# Notebook: a two-helix minibinder against a PTS EIIA domain

The target is a PTS EIIA type-1 domain-containing protein from Micrococcales, part of a bacterial sugar-uptake system.

Target sequence: MAAEQTNESNLLAPLAGEVIRIDHVPDPVFAQKMMGEGFGIQEPSSGEIVAPVSGEVTVTTSSKHALGIRTDDGLEVLLHLGIDTVELKGEPFDLESAKHDRVTAGQHLGSMDIDAVRDAGKDPTTIVVVTNSADRLDSLAVQGGRCDAGDVAAAATLRG

Starting binder, 75 residues: HLSRDELQTIIQDELIYIIDKLRKEFSKISNIIDAEIKKVGDPKDPKAQELTKPYRDQNAVISKKIMLRVRLIRQ

Backbone model:
Amino acid sequence: MAAEQTNESNLLAPLAGEVIRIDHVPDPVFAQKMMGEGFGIQEPSSGEIVAPVSGEVTVTTSSKHALGIRTDDGLEVLLHLGIDTVELKGEPFDLESAKHDRVTAGQHLGSMDIDAVRDAGKDPTTIVVVTNSADRLDSLAVQGGRCDAGDVAAAATLRG
Amino acid sequence: HLSRDELQTIIQDELIYIIDKLRKEFSKISNIIDAEIKKVGDPKDPKAQELTKPYRDQNAVISKKIMLRVRLIRQ
């Protein structure tokens, strides 16, 4: 298969769970694609977090709940741990990457304490979005179903 | 005397914080809309459209604020 001629790029599941379409994420801002095309991982079974794409870390947060990676193809991919979890002030999260770090898809990034998130009354559903998808993506094909961290969760078809 | 990376991180933290507050407000207003539609029973009923319009207008403003800030994160 001539994958480089199809302009496709895979996005991996950042943690083990149920891959769901972005419009099924239980937050209307994500679900309405205000943050871009993407997918969610619902009902995670492990808190180990891996990079969904290869690239350079361009976004970090003091609360360690989100991380942005820029791919060599110019996609801006944002990983967001849980819903409404900024309120937890980083307590259940430990994303290890620093700005400008180079990561490889499937590389360990850190962890989320799923039990702590649930005990705080928050949804651990984790979200991956391509924040510049309106400019860069023709489509994002999400492969629903249960997955392990690092399994292919979606295939992006690049615009142009 | 902040480096460019330190300044960018501070700006990104502020943008993500503001986006999260806006997401919560959007969700709160969306719940109000859903409740008003439930009272009418049919979202396509002209009464439901009339009752929800001011809330839908507020959420349209919020969505624009969110999408602008999402764009700014990667700069």

The binder lay across the target with two helices. On helix 1, D5, Q8, T9 and Q12 worked around the target's K99, with D5 also hydrogen-bonded to H100 and Q12 reaching the backbone of T58. D13 bonded to S62. Further along, R23 formed salt bridges with the target's D27 and D84, K24 paired with E87, and F26 sat among P28, V29, Q32 and M34. Helix 2 added S63, I66 and M67 near M34, V70 against M35 and T131, and R74 beside E76, T131 and N132. The target therefore offered a lysine at one end, acidic residues at the other, and a greasy patch between the helices.

Every structure and ranking here was computed; no binding was measured, so the outcomes are forecasts. Each trial was compared with the baseline, the best design so far.

## Trial 1: R23E and F26M

Two helix 1 residues changed together: the arginine facing D27 and D84 became glutamate, and the phenylalanine in the greasy patch became methionine. The pair ranked far worse, and the baseline stayed as it was. R23 had bridged both acids and touched V29 and F30, while F26 had covered P28, V29, Q32 and M34. The model could not place the variant with confidence, so its new contacts are unknown. Putting a negative charge near two acids probably hurt, but the trial cannot separate that from the loss of the ring.

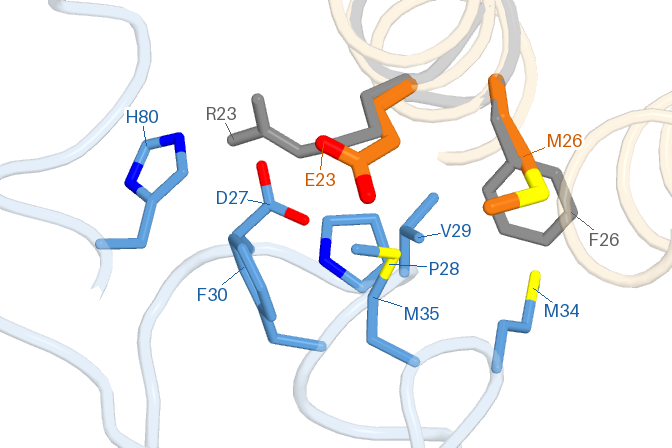
Close-up of R23E and F26M laid onto the earlier design's pose, with the old side chains gray, the new ones orange and target residues including D27, V29, M34 and H80 blue. Throughout, dashed lines are the polar contacts of just the one model drawn; the text goes by what most predictions agree on, which may be fewer bonds.

## Trial 2: Q8T and D20V

Here Q8, which lay against the target's K99, became the shorter threonine, and D20, which lay against V86, became valine. Predicted affinity decreased greatly, and neither change was kept. No trustworthy pose came back, so what the new side chains did is unknown. Both changes removed polar reach from helix 1, which may have mattered, but this pair alone could not say which one did the damage.

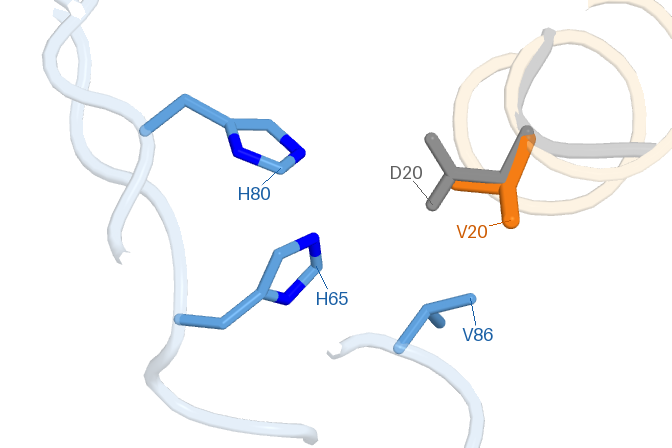
Close-up of D20V laid onto the earlier design's pose, with the target's H65, H80 and V86.

## Trial 3: Q12Y and I16V

Q12, in the middle of helix 1, became tyrosine, and its neighbor one turn on, I16, became the slightly smaller valine. The variant ranked far worse than the baseline, which was retained. Q12 had hydrogen-bonded to the T58 backbone and to K99 while lying on V59. Y12 made only glancing contact with T58, T60 and K99. V16 settled against T61, and Q8 gained a hydrogen bond to K99 as T9 lost its own. The bulky ring probably could not replace glutamine's hydrogen bonds, though I16V may have contributed.

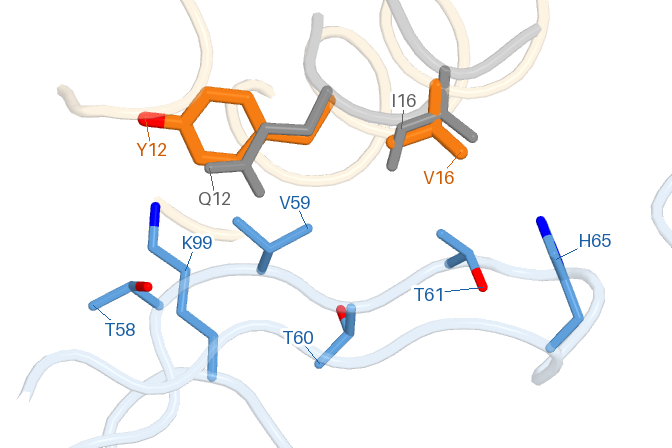
Close-up of Q12Y and I16V near the target's T58, V59, T61 and K99.

## Trial 4: R23E and I66L

The R23E charge reversal returned, this time with I66L, a change of shape between two greasy residues on helix 2. Again the result was far worse, and the baseline was unchanged. E23 kept its contact with V29 but now sat near D27, a like charge, where the arginine had made salt bridges. L66 still touched V29 but lost M34. K24 picked up a salt bridge with D84, which did not rescue the design. Repulsion at position 23 is the likeliest cause, with some doubt left by I66L.

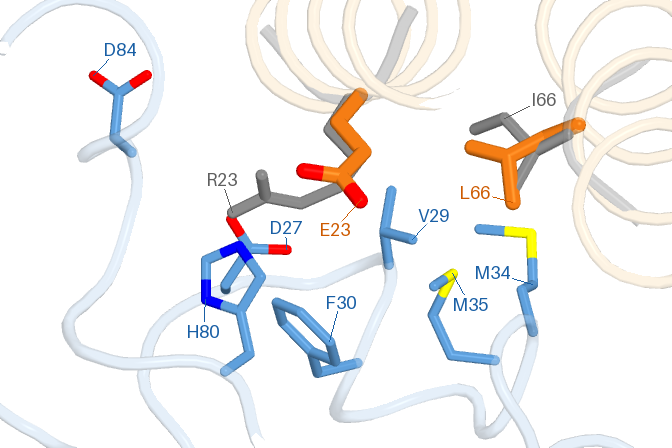
Close-up of R23E and I66L, with the target's D27, V29, M34 and D84 among the residues drawn.

## Trial 5: F26L and R74K

F26 became leucine, greasy but without a ring, and R74 near the end of helix 2 became lysine, which kept the positive charge. This pair ranked far worse and was dropped. R74 had lain against E76, T131 and N132 and hydrogen-bonded to the T131 backbone; F26 had filled the patch around M34. With no reliable pose for the variant, the new contacts cannot be read. Lysine has fewer hydrogen-bonding groups than arginine, and leucine is smaller than phenylalanine, so either change could have cost affinity.

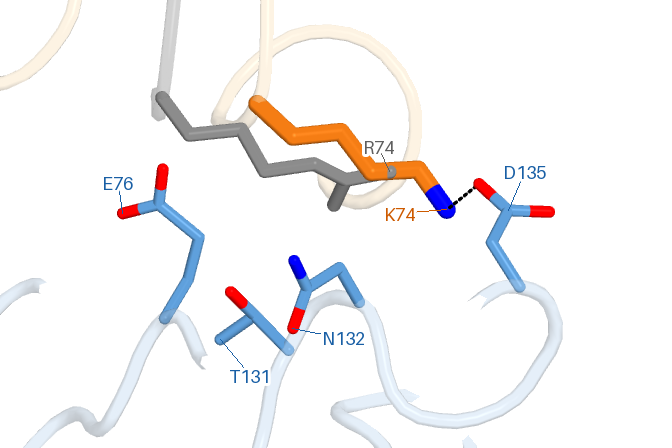
Close-up of R74K beside the target's E76, T131, N132 and D135.

## Trial 6: D20V

D20V was tried again, now by itself. Predicted affinity decreased greatly, so the baseline kept its aspartate. This time a pose was available: V20 only grazed D84 and V86, where D20 had rested firmly on V86, and the nearby D13 lost its contact with T61. The likely reason is that valine, small and nonpolar, offered little to a surface that mixes V86 with polar and charged groups. This trial shows that D20V is damaging on its own; what Q8T added in the earlier pair remains open.

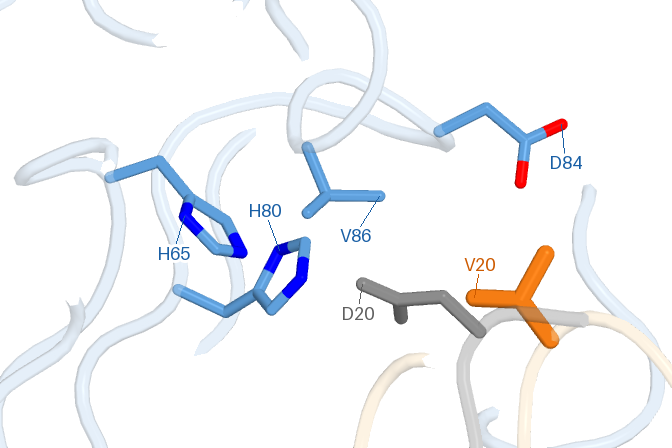
Close-up of D20V near the target's H65, H80, D84 and V86.

## Trial 7: S63A and M67I

Both changes fell on helix 2, one turn apart, facing the target's M34. S63 lost its hydroxyl to become alanine, and the flexible M67 became the branched isoleucine. The pair ranked better and became the new baseline. Both positions touched M34 before and after, so the recorded contacts changed little there; Q8 also gained a hydrogen bond to K99. A plausible reading is that a fully nonpolar surface suited M34 better than one containing a serine. The two changes were never separated, so neither can claim the gain.

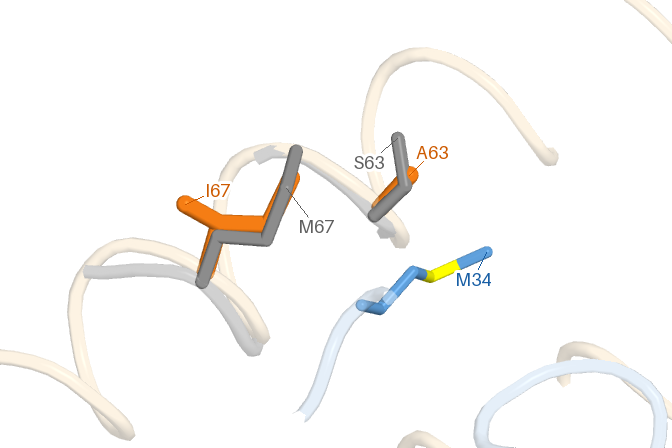
Close-up of S63A and M67I around the target's M34.

## Trial 8: D20R and K24Y

On the new baseline, D20 became arginine, reversing its charge, and K24, one turn further along, became tyrosine. The variant ranked far worse, and A63 and I67 were carried on without it. D20 had lain on V86, and K24 had held a salt bridge with E87. The model gave no dependable pose, so the fate of the new side chains is unclear. Losing the lysine's charge beside E87 is one possible cost, but the arginine at 20 could equally be to blame.

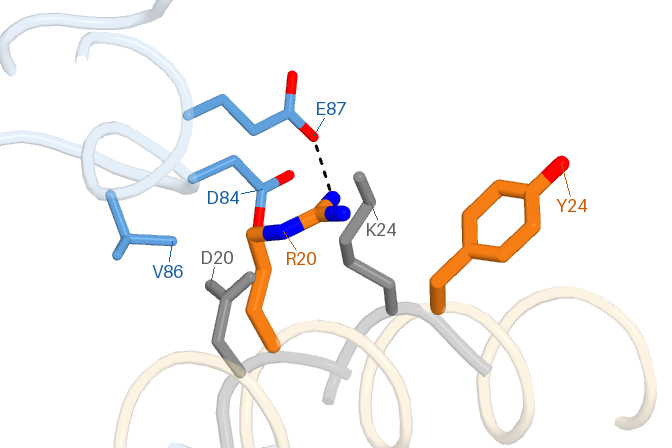
Close-up of D20R and K24Y near the target's D84, V86 and E87.

## Trial 9: K28E

K28, late in helix 1, became glutamate, a full charge reversal at a position with no steady contact to the target. The change ranked better and joined the baseline. E28 did not touch the target either. Elsewhere, D5 gained a salt bridge with K99, and Y17 came to rest on V86. Those gains fit the better ranking, but they lie far along the helix from position 28, and the contacts do not show how the change produced them.

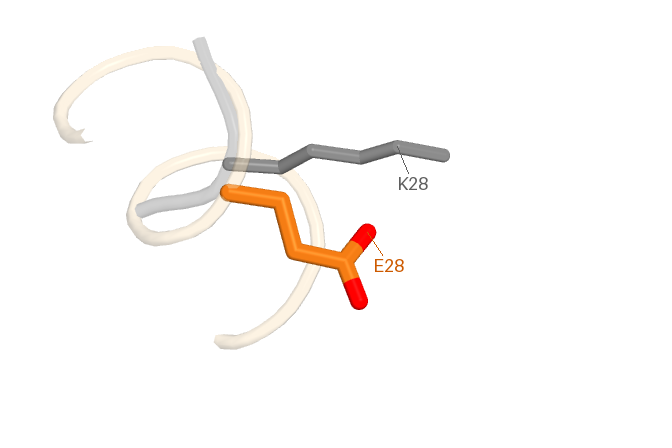
Close-up of K28E, where no target residue is close enough to be drawn.

## Trial 10: F26Y and I66F

F26 gained a hydroxyl as tyrosine, while I66 opposite it on helix 2 became the larger phenylalanine. Predicted affinity decreased greatly; the baseline kept F26 and I66. Y26 still lay on V29, Q32 and M34 and even hydrogen-bonded to Q32, but it lost P28. F66 spread over V29, M34 and M35. Meanwhile D5 lost its salt bridge with K99, Y17 left V86, I19 left M35, and D20 came near the like-charged D84. The added bulk probably disturbed the fit, though which residue did so is unresolved.

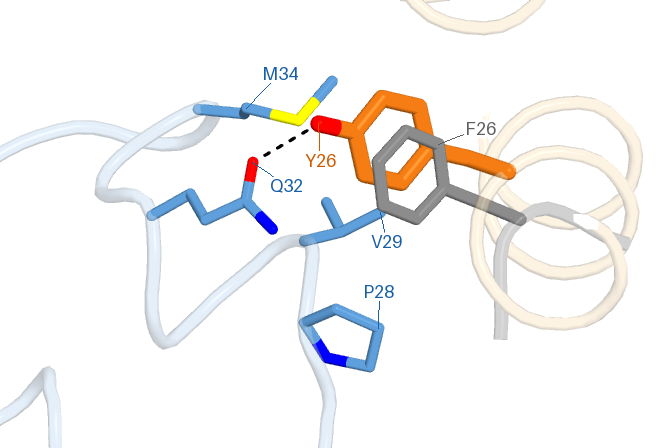
Close-up of F26Y with the target's P28, V29, Q32 and M34.

## Trial 11: E14L and S27R

E14, which made no steady target contact, became leucine, and S27, which touched P28, became the long, positively charged arginine. Together they ranked better and entered the baseline. R27 kept P28 and added salt bridges with the target's D27 and D84, the same acids that R23 engaged. L14 remained clear of the target. The new charge pairing is the most readable reason for the gain, but E14L came with it and its share is unknown.

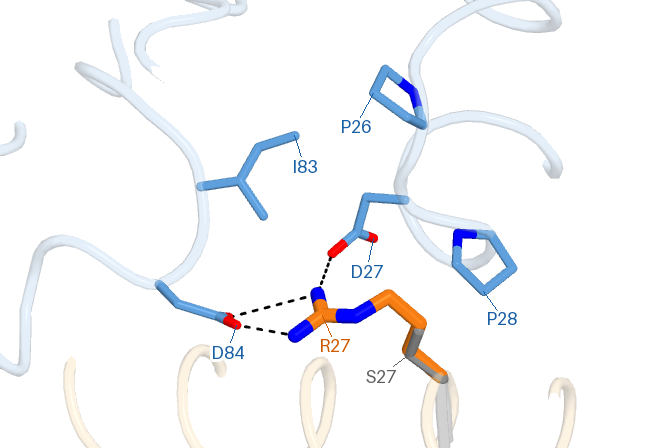
Close-up of S27R near the target's P26, D27, P28, I83 and D84.

## Trial 12: T9L and F26I

T9, hydrogen-bonded to K99, became the greasy leucine, and F26 became isoleucine. The result was far worse, and both original residues stayed. L9 still lay against K99 but could no longer hydrogen-bond through its side chain. I26 held P28, V29 and M34 while losing Q32. D5 also lost its salt bridge with K99, and I67 its contact with M34. Losing polar contact at the lysine and an aromatic ring in the patch both plausibly hurt; the trial does not weigh them.

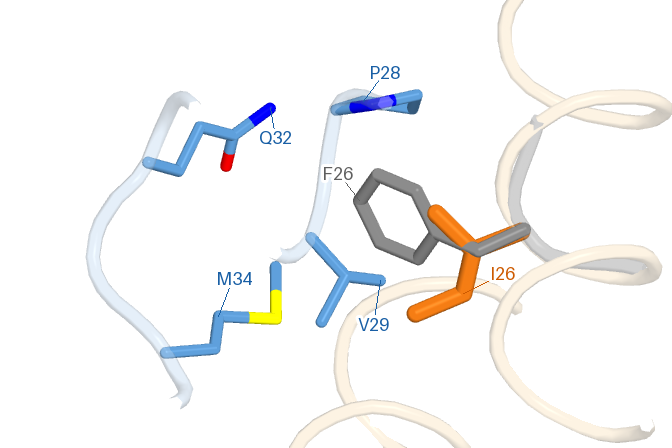
Close-up of F26I with the target's P28, V29, Q32 and M34.

## Trial 13: R23E and K24V

Two neighboring positive charges on helix 1 were removed at once, R23 becoming glutamate and K24 valine. The design ranked far worse, and the baseline held. R23 had by then added a hydrogen bond to H80 to its salt bridges with D27 and D84; E23 stayed in the same place but faced both acids with a like charge. V24 only brushed D84 and E87, giving up the salt bridge with E87. I66 gained M34, and I16 lost L78. Charge mismatch on this acidic stretch is the probable cause.

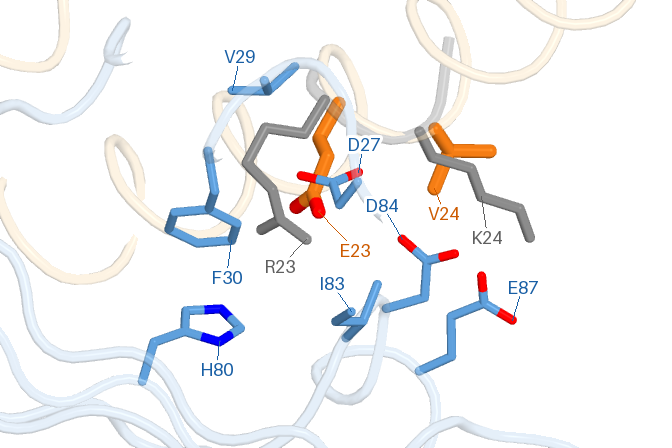
Close-up of R23E and K24V near target residues including D27, H80, D84 and E87.

## Trial 14: R27H and A63I

The recently added R27 became histidine, shorter and less strongly charged, and A63 on helix 2 became the larger isoleucine. This ranked worse, a plain rather than large drop, and was set aside. H27 kept P28 but lost both salt bridges with D27 and D84. I63 still touched M34, while I67 beside it no longer did. Lost charge pairing and crowding near M34 are both reasonable explanations, and they cannot be told apart here.

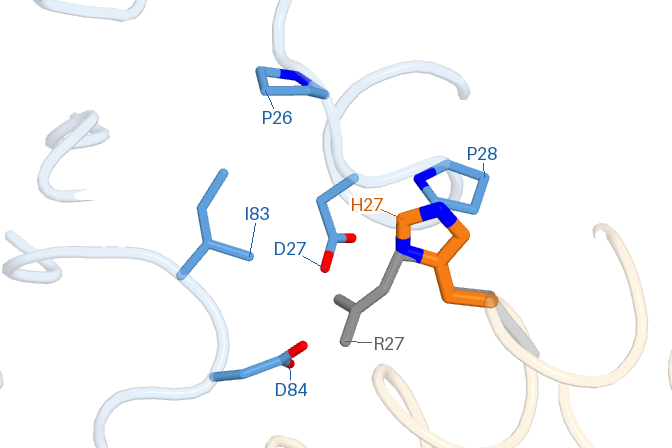
Close-up of R27H near the target's P26, D27, P28, I83 and D84.

## Trial 15: R27E

R27 was next changed alone, to glutamate. Predicted affinity decreased, again plainly but not drastically, and R27 stayed. E27 still lay on P28, but it brought a negative charge close to D27 and D84. Several contacts improved elsewhere: K24 bridged D84, I66 reached M34 and I73 reached V59, while I16 lost L78. Repulsion from the two acids probably outweighed those gains.

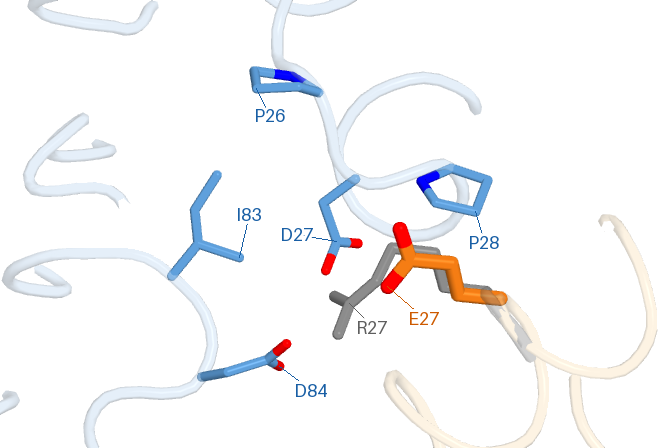
Close-up of R27E near the target's P26, D27, P28, I83 and D84.

## Trial 16: D20Y

D20, in the current baseline hydrogen-bonded to the target's H65 and H80 and resting on V86, became tyrosine. The ranking was about level, so the baseline was left alone. Y20 gave up both histidines but lay across D84, V86 and E87 and hydrogen-bonded to E87. I66 and I73 gained contacts with M34 and V59, while D5 lost its salt bridge with K99, and I16 and Y17 lost L78 and V86. Tyrosine, large yet still polar, seems to have traded one set of contacts for another.

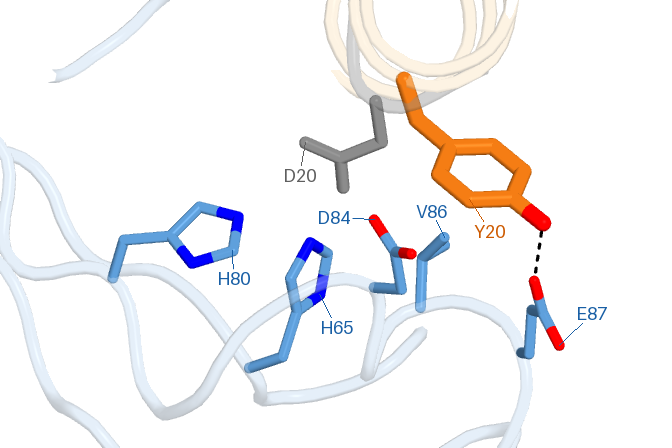
Close-up of D20Y near the target's H65, H80, D84, V86 and E87.

## Trial 17: D20Q and V70Q

D20 became glutamine, still polar but uncharged, and V70 on helix 2 became glutamine as well. The pair ranked far worse and was not adopted. D20 had bonded to H65 and H80; V70 had lain against M35 and T131. No pose could be relied on, so the new contacts are unknown. A polar side chain against M35 is a likely cost, but D20Q may share the blame.

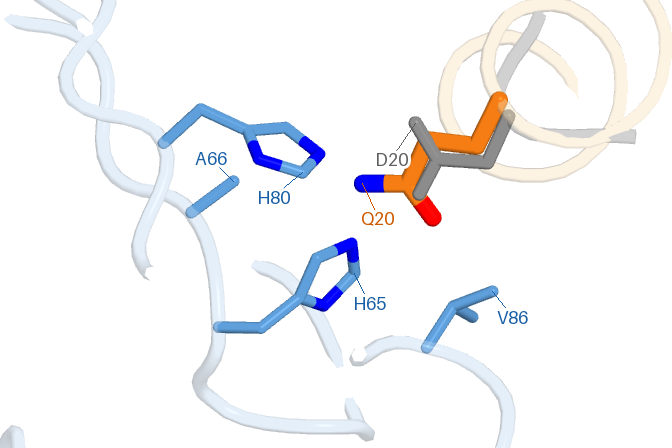
Close-up of D20Q laid onto the earlier design's pose, with the target's H65, A66, H80 and V86.

## The final design

The best design carried S63A, M67I, K28E, E14L and S27R, and it ranked far better than the starting binder, with a confidently modelled interface.

Final sequence: HLSRDELQTIIQDLLIYIIDKLRKEFREISNIIDAEIKKVGDPKDPKAQELTKPYRDQNAVIAKKIILRVRLIRQ

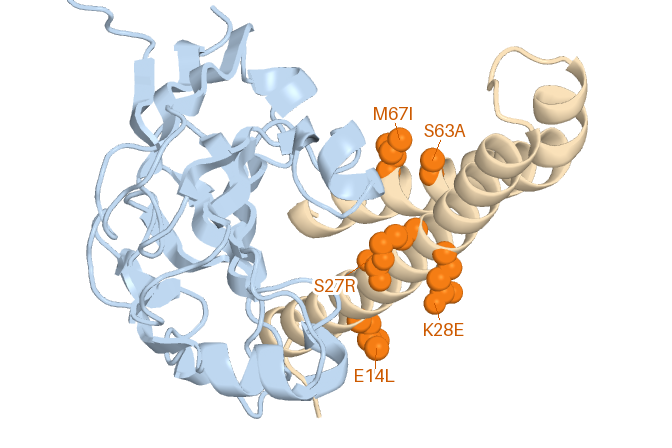
The whole final complex, with the target pale blue, the binder pale orange and the side chains that differ from the start shown as orange spheres.

## What this target wants from a binder

The predictions favor positive charge opposite the target's D27, D84 and E87. R23 should stay arginine: glutamate there ranked far worse in every pairing tried. Arginine also looks best at 27, where glutamate alone ranked worse. K24 probably belongs with this group, though it was only changed alongside other residues.

They also favor a large aromatic, nonpolar side chain at 26, against P28, V29, Q32 and M34. Methionine, leucine, isoleucine and tyrosine all fell far short, though always with a second change. On helix 2, small or branched nonpolar residues at 63 and 67 suited M34 as a pair, and V70 is best left nonpolar.

Around K99, polar and acidic side chains at D5, Q8, T9 and Q12 carry the contacts; changes at 8, 9 and 12 came only in losing pairs, so caution is wiser than certainty. Position 20 appears to need a polar group: valine alone failed badly, while tyrosine held level. R74 is best kept, on thinner evidence.

Above all, avoid negative charge near D27 and D84, and small nonpolar residues where the target is polar. Finally, K28E shows that a position without target contact can still shift the prediction, for reasons the contacts leave unexplained.